# Mutating a minibinder against a Clostridium FeS cluster biogenesis protein

The target is an FeS cluster biogenesis domain-containing protein from Clostridium.

Target sequence: MNIVFDEKVKKALLELLKDTSADYIRIKPFRGCGKPAYQISISFKGKKDDEEKINEINFVFSKEDRDIIDNIEIKYDKDIYNDGFYIRKIL

Starting minibinder sequence: GPGDYRTLTLRFKPEDDDDDDDEYRTVTIQFPQALINRYRDRLAKADDDWLDLLRVESKIRNHIVRTLSRQKIKVNGDQVDQILESAKLRLQ

The predicted pose of the binder on its target:
Amino acid sequence: MNIVFDEKVKKALLELLKDTSADYIRIKPFRGCGKPAYQISISFKGKKDDEEKINEINFVFSKEDRDIIDNIEIKYDKDIYNDGFYIRKIL
Amino acid sequence: GPGDYRTLTLRFKPEDDDDDDDEYRTVTIQFPQALINRYRDRLAKADDDWLDLLRVESKIRNHIVRTLSRQKIKVNGDQVDQILESAKLRLQ
Repeated sequence: MNIVFDEKVKKALLELLKDTSADYIRIKPFRGCGKPAYQISISFKGKKDDEEKINEINFVFSKEDRDIIDNIEIKYDKDIYNDGFYIRKIL
Repeated sequence: GPGDYRTLTLRFKPEDDDDDDDEYRTVTIQFPQALINRYRDRLAKADDDWLDLLRVESKIRNHIVRTLSRQKIKVNGDQVDQILESAKLRLQ
């Protein structure tokens, strides 16, 4: 599982997890016309989830989504992405 | 004004591996009015910028998770999804 993010993103993800009982960052893919889109949120683990720990961040995602989530890059910017995350498939 | 919010009563099913008849449980969550307004605005513009709609939806999901955590209500990830869908129906 390859999920790429820099220290700015890591800090933003840890801030999301602060002061909650949720220990996971969920990645949820969406298919439309063209490239897949991805959503990032805090989450609890569900029965149909896999988990991966990457650079001290605990990710969860549906078992069926493993291949779609592999090889993504996560970006964060307060201004460019409306204080949110942008995710793209690498390659 | 500051502190404006809207209270929603949202539904989810207890434990997702229950084989029998499903009784819904409810949670009451206060949403900042500014977040609701942003979601409705982005929903109306989704044809032009659906990625920003997804980002606002993430903020709604995060608010749900944080509120449930503060209320010490235990749910799994599938139940959060149900609560979010209940909220989306009420907010559109």

All structures and binding effects here are computed, and none has been tested by experiment.

## Asn62Ile

What happens when Asn62, in the binder's second helix, becomes isoleucine? Computed binding goes down, so the starting design remains the parent sequence. Asparagine rests against the target's Ser41 and Ile42 and hydrogen-bonds to the Ile42 backbone. Isoleucine keeps that packing and also reaches target Leu16, but its side chain cannot form hydrogen bonds. The extra nonpolar contact apparently fails to make up for the lost bond.

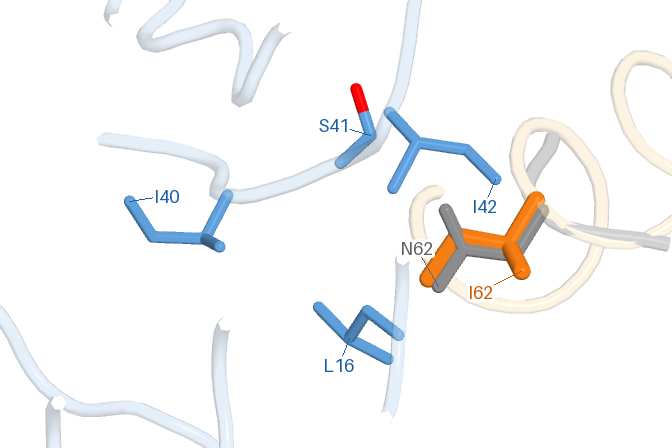
Asn62Ile, with the old side chain in gray, the new one in orange, and target Leu16, Ile40, Ser41 and Ile42 in blue. Here and below, any dashes link polar atoms that lie close in one sampled model; some don't hold up in repeat predictions, and the text doesn't count them.

## Asp16Glu

Does lengthening a binder loop residue with Asp16Glu matter? The mutation is predicted to be harmless, with no real gain, and is not kept. Aspartate only grazes target Lys47, while glutamate forms a salt bridge with it. Binder Trp50 also meets target Phe30. A charge pair on a loop may earn too little to offset the cost of holding flexible side chains still.

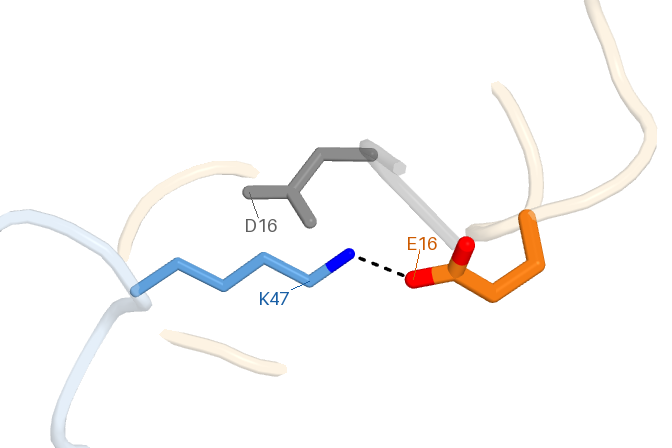
Asp16Glu beside target Lys47, with the old binder superimposed on the new pose.

## Asp17Glu

What about the same swap next door, Asp17Glu? Computed binding stays about level, and the parent sequence stands. Neither side chain makes a lasting contact with the target, and the charge is unchanged.

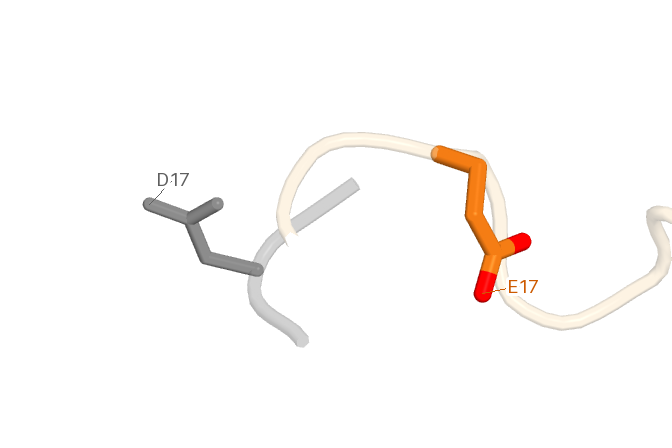
Asp17Glu, with the old binder superimposed on the new pose and no target residue near enough to draw.

## Glu15Gln + Gly77Leu

How does a candidate fare with Glu15Gln in a loop and Gly77Leu in the third helix? It is less likely to bind, by the model, and is dropped. Binder position 15 has no steady target contact in either form. Leu77 leans on target Arg26, but binder Arg61 and Val65 lose their packing against target Ser41 and Phe44, respectively. Bulk in place of glycine may unsettle these contacts, though neither mutation is tested alone.

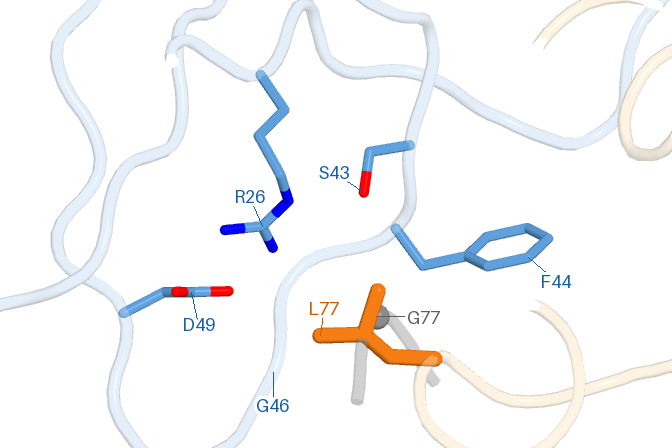
Gly77Leu among target Arg26, Ser43, Phe44, Gly46 and Asp49.

## Leu54Phe

What does an aromatic ring do in the second helix, with Leu54Phe? It is predicted to strengthen binding, and this candidate becomes the parent sequence. Leucine packs only against target Phe30. Phenylalanine spreads across the target's Lys28, Pro29, Phe30, Tyr38 and Gln39, while its backbone keeps a hydrogen bond to Gln39. The broad, flat ring seems to cover this patch more fully.

Elsewhere, binder Glu57 gains a salt bridge to target Lys28, while binder Arg55, Ser58 and Lys59 give up hydrogen bonds to the target backbone.

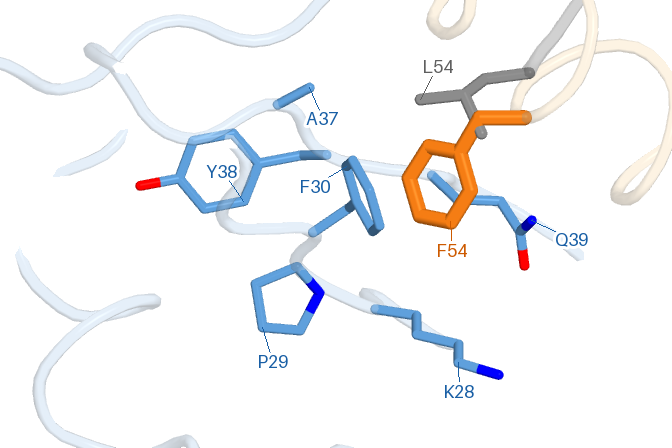
Leu54Phe with target Lys28, Pro29, Phe30, Ala37, Tyr38 and Gln39.

## Val80Trp

And an aromatic ring in the third helix, with Val80Trp? Computed binding falls sharply, so valine stays. Both residues lie against target Phe44, and tryptophan adds a hydrogen bond to target Ser43. Nearby, binder Asp78 trades its hold on target Gly46 and the Lys47 backbone for packing and a salt bridge with Lys47. The rearrangement suggests that tryptophan is too large to fit without disturbing its neighbors.

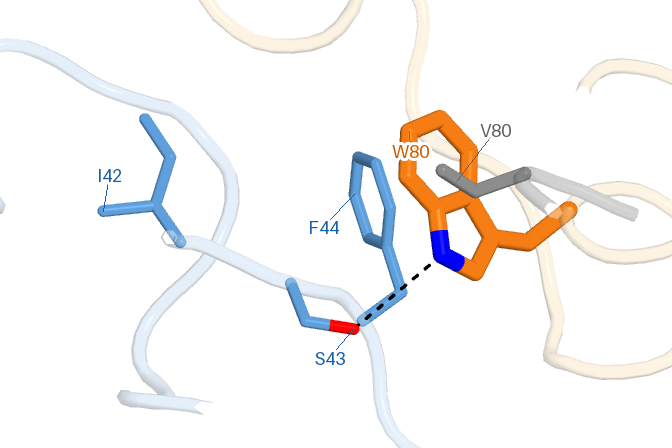
Val80Trp near target Ile42, Ser43 and Phe44.

## Val75Leu

Does one extra carbon matter in Val75Leu, on the loop before the third helix? The mutation is predicted to weaken binding and is left behind. Valine sits against target Phe44, whereas leucine only brushes it. Both are hydrophobic, so shape is the likely difference: valine branches closer to the backbone and may meet the ring more snugly.

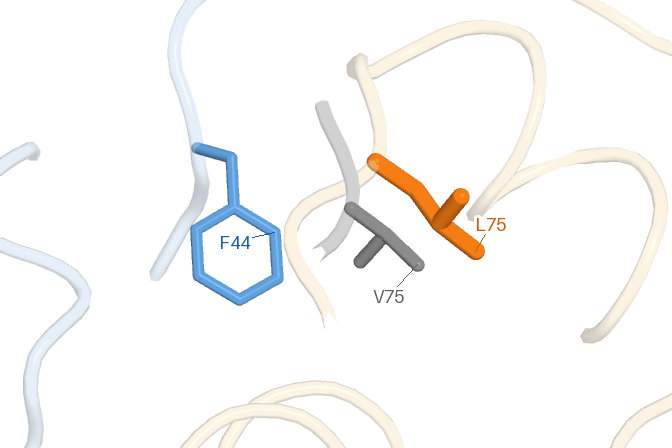
Val75Leu next to target Phe44.

## Ser69Gln

What comes of a longer polar side chain in the second helix, Ser69Gln? It is predicted to diminish binding greatly, and serine is retained. Serine touches target Thr20 and hydrogen-bonds to target Ser21, including its backbone. Glutamine preserves these interactions and adds others, among them a hydrogen bond to Thr20 and packing against target Phe44. Binder Arg66 slips off Thr20, but the contacts do not readily explain so large a drop.

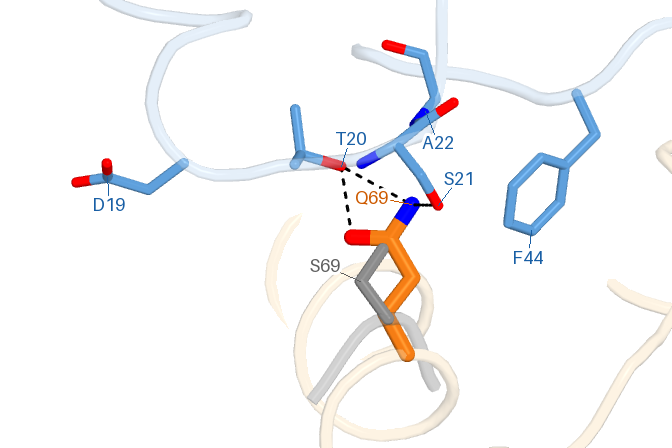
Ser69Gln with target Asp19, Thr20, Ser21, Ala22 and Phe44.

## Ser69Asn

Does the shorter amide of Ser69Asn behave differently? This candidate, too, is far less likely to bind than the parent sequence, by the model, and is discarded. Asparagine maintains the hydrogen bonds to target Ser21, and binder Arg66 again loses target Thr20. Taken together, the two amides suggest that serine's small size matters here, beyond its ability to hydrogen-bond.

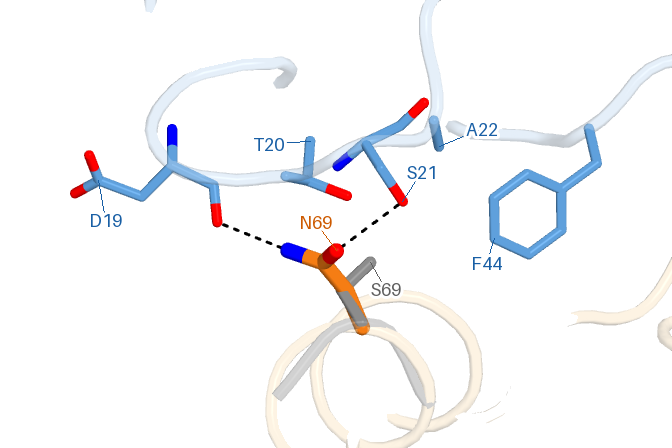
Ser69Asn with target Asp19, Thr20, Ser21, Ala22 and Phe44.

## Glu15Leu + Val75Tyr

What if two loop positions change together, as Glu15Leu + Val75Tyr? The pair is predicted to be very harmful and is not adopted. The model cannot place this binder reliably, so its new contacts are unknown. In the parent sequence, Glu15 has no stable partner on the target and Val75 rests on target Phe44. Crowding by tyrosine is plausible, but its effect cannot be separated from the leucine's.

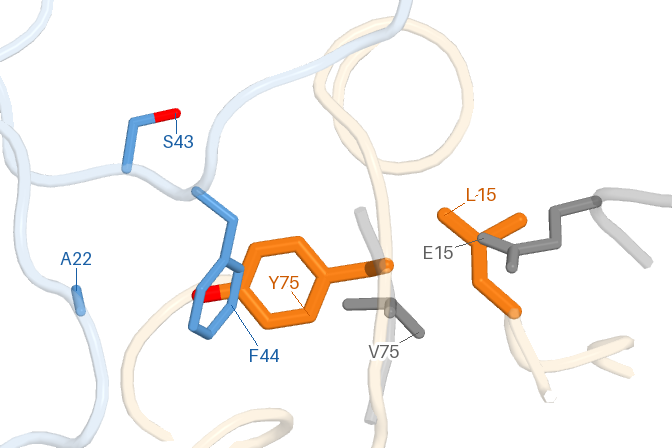
Glu15Leu + Val75Tyr superimposed on the earlier design's pose, with target Ala22, Ser43 and Phe44.

## Arg66Ile

How does the second helix take Arg66Ile? Computed binding declines, and arginine keeps its place. Its long side chain lies along target Thr20 and Ile42 and hydrogen-bonds to the backbone of target Leu16. Isoleucine retains only the Ile42 contact. As at binder position 62, the site seems to favor a residue that can both pack and bond to the target backbone.

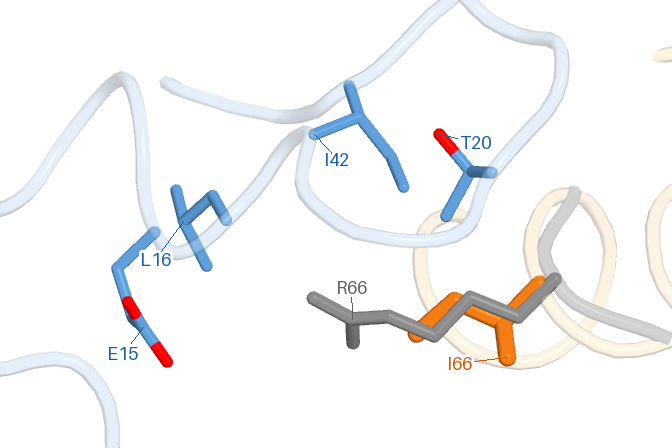
Arg66Ile among target Glu15, Leu16, Thr20 and Ile42.

## Phe54Tyr + Val65His

What do more polar side chains bring to the second helix in Phe54Tyr + Val65His? They are predicted to weaken binding severely, and neither is kept. In the parent sequence, Phe54 covers the patch around target Phe30, and Val65 nestles against target Ile42 and Phe44. Burying polar groups at either site could be costly, but with two mutations and no trustworthy pose, the cause stays open.

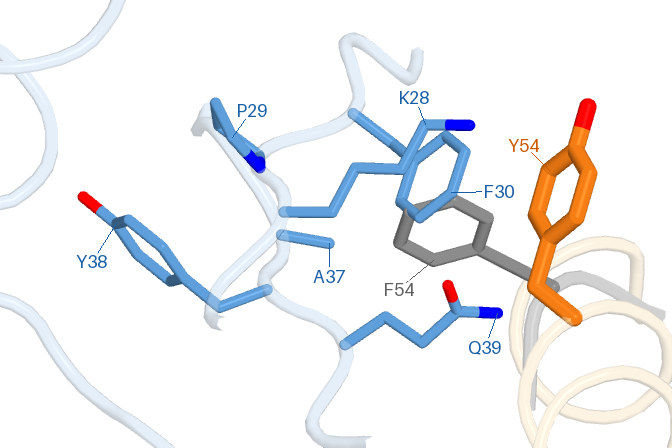
Phe54Tyr with target Lys28, Pro29, Phe30, Ala37, Tyr38 and Gln39.

## Glu57Lys + Lys59Glu

What follows from reversing two charges in the second helix, Glu57Lys + Lys59Glu? Computed binding drops steeply, leaving the parent sequence unchanged. Binder Glu57 pairs with target Lys28, and binder Lys59 lies against target Asp83, so the swaps would bring like charges together at both sites. Repulsion is only an inference, since the model finds no dependable arrangement for this candidate.

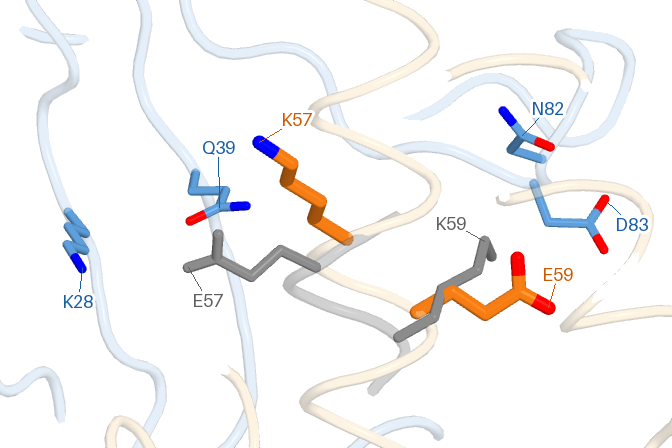
Glu57Lys + Lys59Glu with target Lys28, Gln39, Asn82 and Asp83.

## Arg55Met + Gly77Trp

How do Arg55Met in the second helix and Gly77Trp in the third work together? By the model, the candidate is much less likely to bind, and it is set aside. Arg55 only skims target Tyr86, whereas methionine packs against both Tyr81 and Tyr86 of the target. Trp77 meets target Arg26 and Ser43, but loses the backbone-to-backbone hydrogen bond that Gly77 makes with target Lys45 in the parent sequence.

The salt bridge from binder Glu57 to target Lys28 also disappears. Both candidates that enlarge position 77 fare worse, which hints at a need for glycine, although each carries a second mutation.

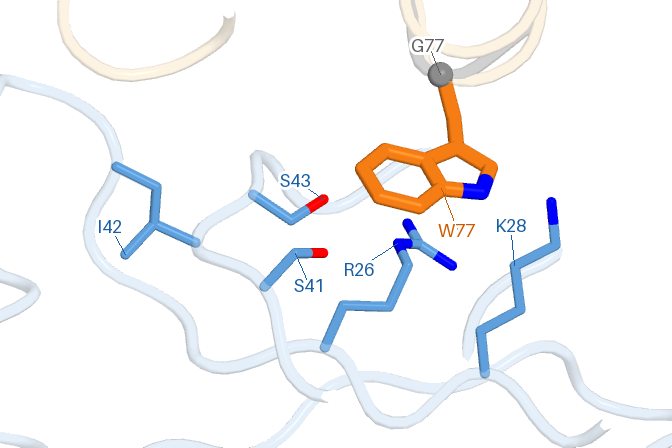
Gly77Trp near target Arg26, Lys28, Ser41, Ile42 and Ser43, with the old binder superimposed on the new pose.

## Trp50Pro + Arg55Phe

What is the effect of Trp50Pro + Arg55Phe, both in the second helix? The pair is predicted to boost binding, and both mutations enter the parent sequence. Trp50 has no consistent target contact, while proline settles against target Phe30. Phe55 replaces arginine's glancing touch on target Tyr86 with packing against target Gln39.

Proline often disrupts helices, but is better tolerated near their beginnings, which may apply here. Two underused positions now offer nonpolar surface to the target, though the gain cannot be assigned to either alone.

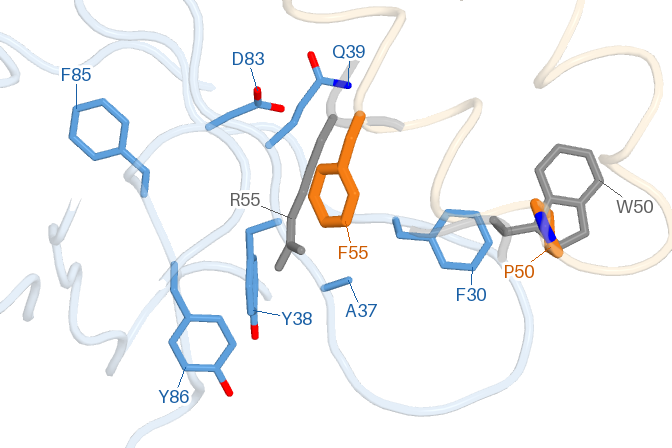
Trp50Pro + Arg55Phe with target Phe30, Ala37, Tyr38, Gln39, Asp83, Phe85 and Tyr86.

## Phe54Met

How does a flexible chain compare with a ring, in Phe54Met? Computed binding goes down a long way, so phenylalanine remains. Methionine holds on to target Phe30 and keeps the backbone hydrogen bond to target Gln39, but no longer packs against the target's Lys28, Pro29, Tyr38 or Gln39. Its footprint matches that of the original leucine, suggesting that this patch calls for breadth as well as hydrophobicity.

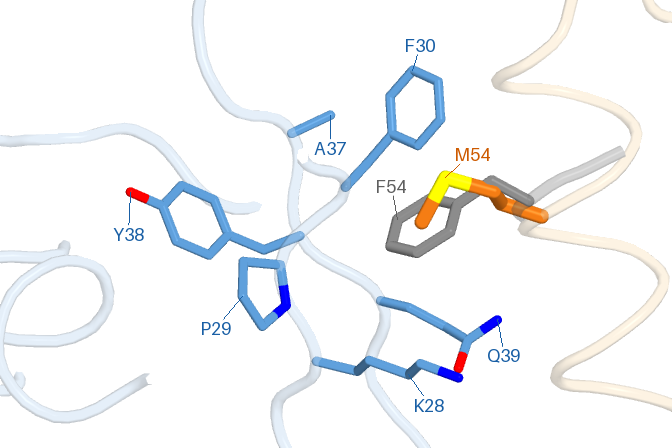
Phe54Met with target Lys28, Pro29, Phe30, Ala37, Tyr38 and Gln39.

## Phe54Leu + Lys59Ser

What if leucine returns alongside a second change, in Phe54Leu + Lys59Ser? The combination is predicted to diminish binding markedly and is not carried forward. Packing at binder position 54 shrinks to target Phe30 alone, and serine loses lysine's salt bridge to target Asp83. Binder Pro50 and Phe55 also come away from target Phe30 and Gln39. The earlier single mutations at position 54 implicate the missing ring, while the share due to Lys59Ser is unknown.

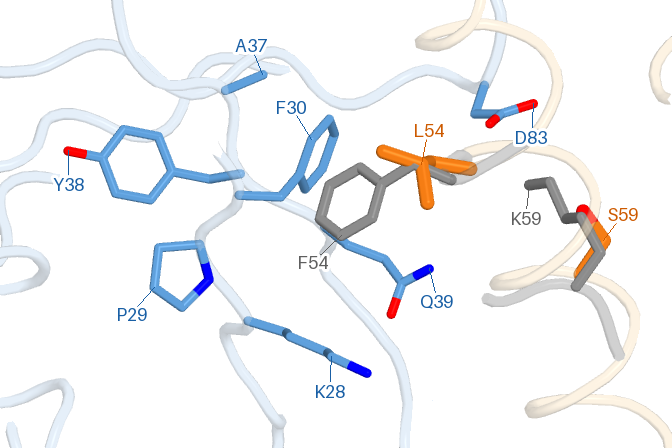
Phe54Leu + Lys59Ser with target Lys28, Pro29, Phe30, Tyr38, Gln39 and Asp83.

## Asp78Pro

How does proline fare early in the third helix, with Asp78Pro? It is predicted to be highly harmful, and aspartate stays. Asp78 sits against target Gly46 and hydrogen-bonds to the backbone of target Lys47, whereas proline makes no sustained contact. Neighboring binder Gly77 also loses its backbone bond to target Lys45. One mutation thus appears to release two attachments to the same target loop.

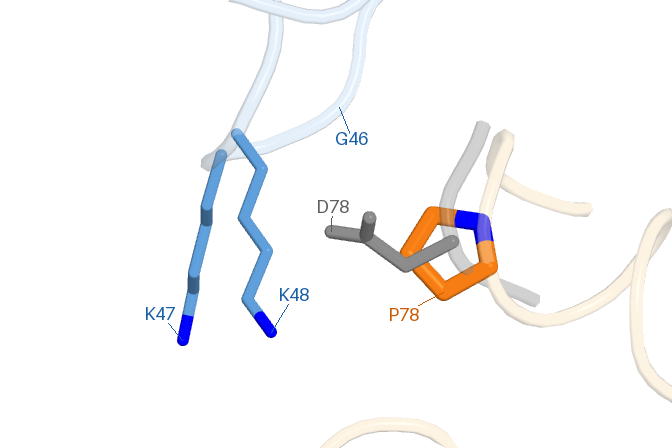
Asp78Pro beside target Gly46, Lys47 and Lys48.

## Asp81Glu

Does lengthening an acidic side chain matter in the third helix, with Asp81Glu? Computed binding goes up, and the mutation joins the parent sequence. Aspartate has no steady contact with the target, but glutamate reaches target Arg26 to form a salt bridge. Binder Arg61 also gains packing against Arg26 and hydrogen bonds to target Gln39 and Ser41.

Arg61 lies close to the target's positively charged Arg26 and Lys28, so a well-placed negative charge may ease repulsion there. That could explain why this salt bridge comes with a gain when the one from Asp16Glu does not.

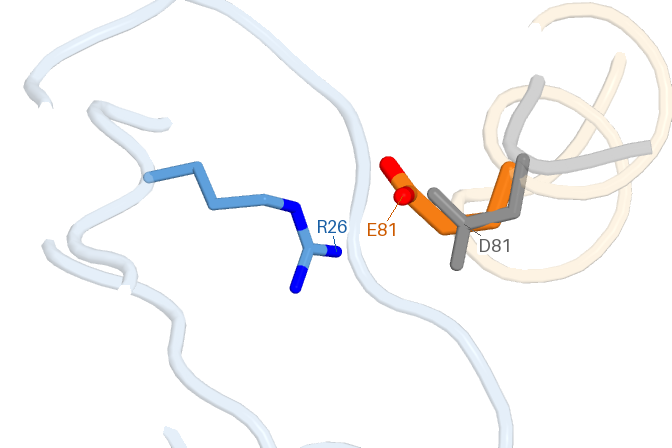
Asp81Glu next to target Arg26.

## Trp50Pro + Leu54Phe + Arg55Phe + Asp81Glu

The best design overall carries these four mutations. It is predicted to bind far better than the starting design, and its interface is modeled with confidence.

Final sequence: GPGDYRTLTLRFKPEDDDDDDDEYRTVTIQFPQALINRYRDRLAKADDDPLDLFFVESKIRNHIVRTLSRQKIKVNGDQVEQILESAKLRLQ

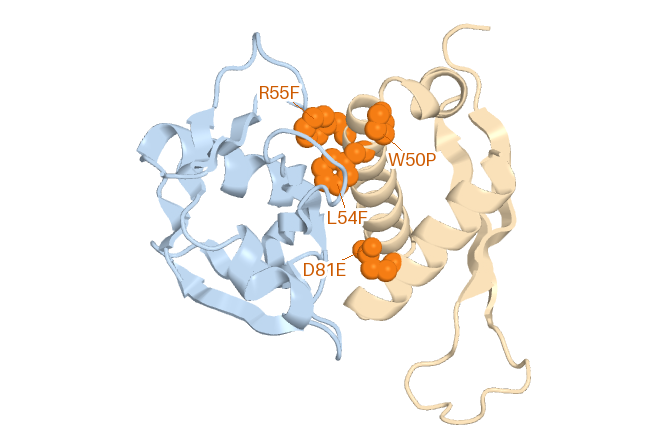
The whole final complex, with the target in pale blue, the binder in pale orange and the side chains that differ from the start as orange spheres.

## What this target wants from a binder

The predictions favor a binder whose second helix lies along the target strand that includes Gln39 to Ile42. The clearest preference is for phenylalanine at binder position 54, covering the patch around target Phe30 and Tyr38 more fully than leucine or methionine. Binder Pro50 and Phe55, favored as a pair, extend that packing. Farther along the helix, the model prefers polar residues that bond to the target backbone: Asn62, a long Arg66 and a small Ser69.

Around target Phe44, the predictions favor compact nonpolar side chains, with direct evidence for binder Val75 and Val80 and weaker evidence for Val65. Binder Gly77 and Asp78 hold the backbone of the target loop from Lys45 to Lys48. Charges should complement the target, with binder Glu81 reaching Arg26 and, less certainly, binder Glu57 and Lys59 facing the target's Lys28 and Asp83.

The changes to avoid, by the model, are extra bulk at binder positions 69, 75, 80 and probably 77, reversal of the charges at 57 and 59 together, and nonpolar replacements at 62, 66 or 78 that sacrifice a hydrogen bond to the target backbone.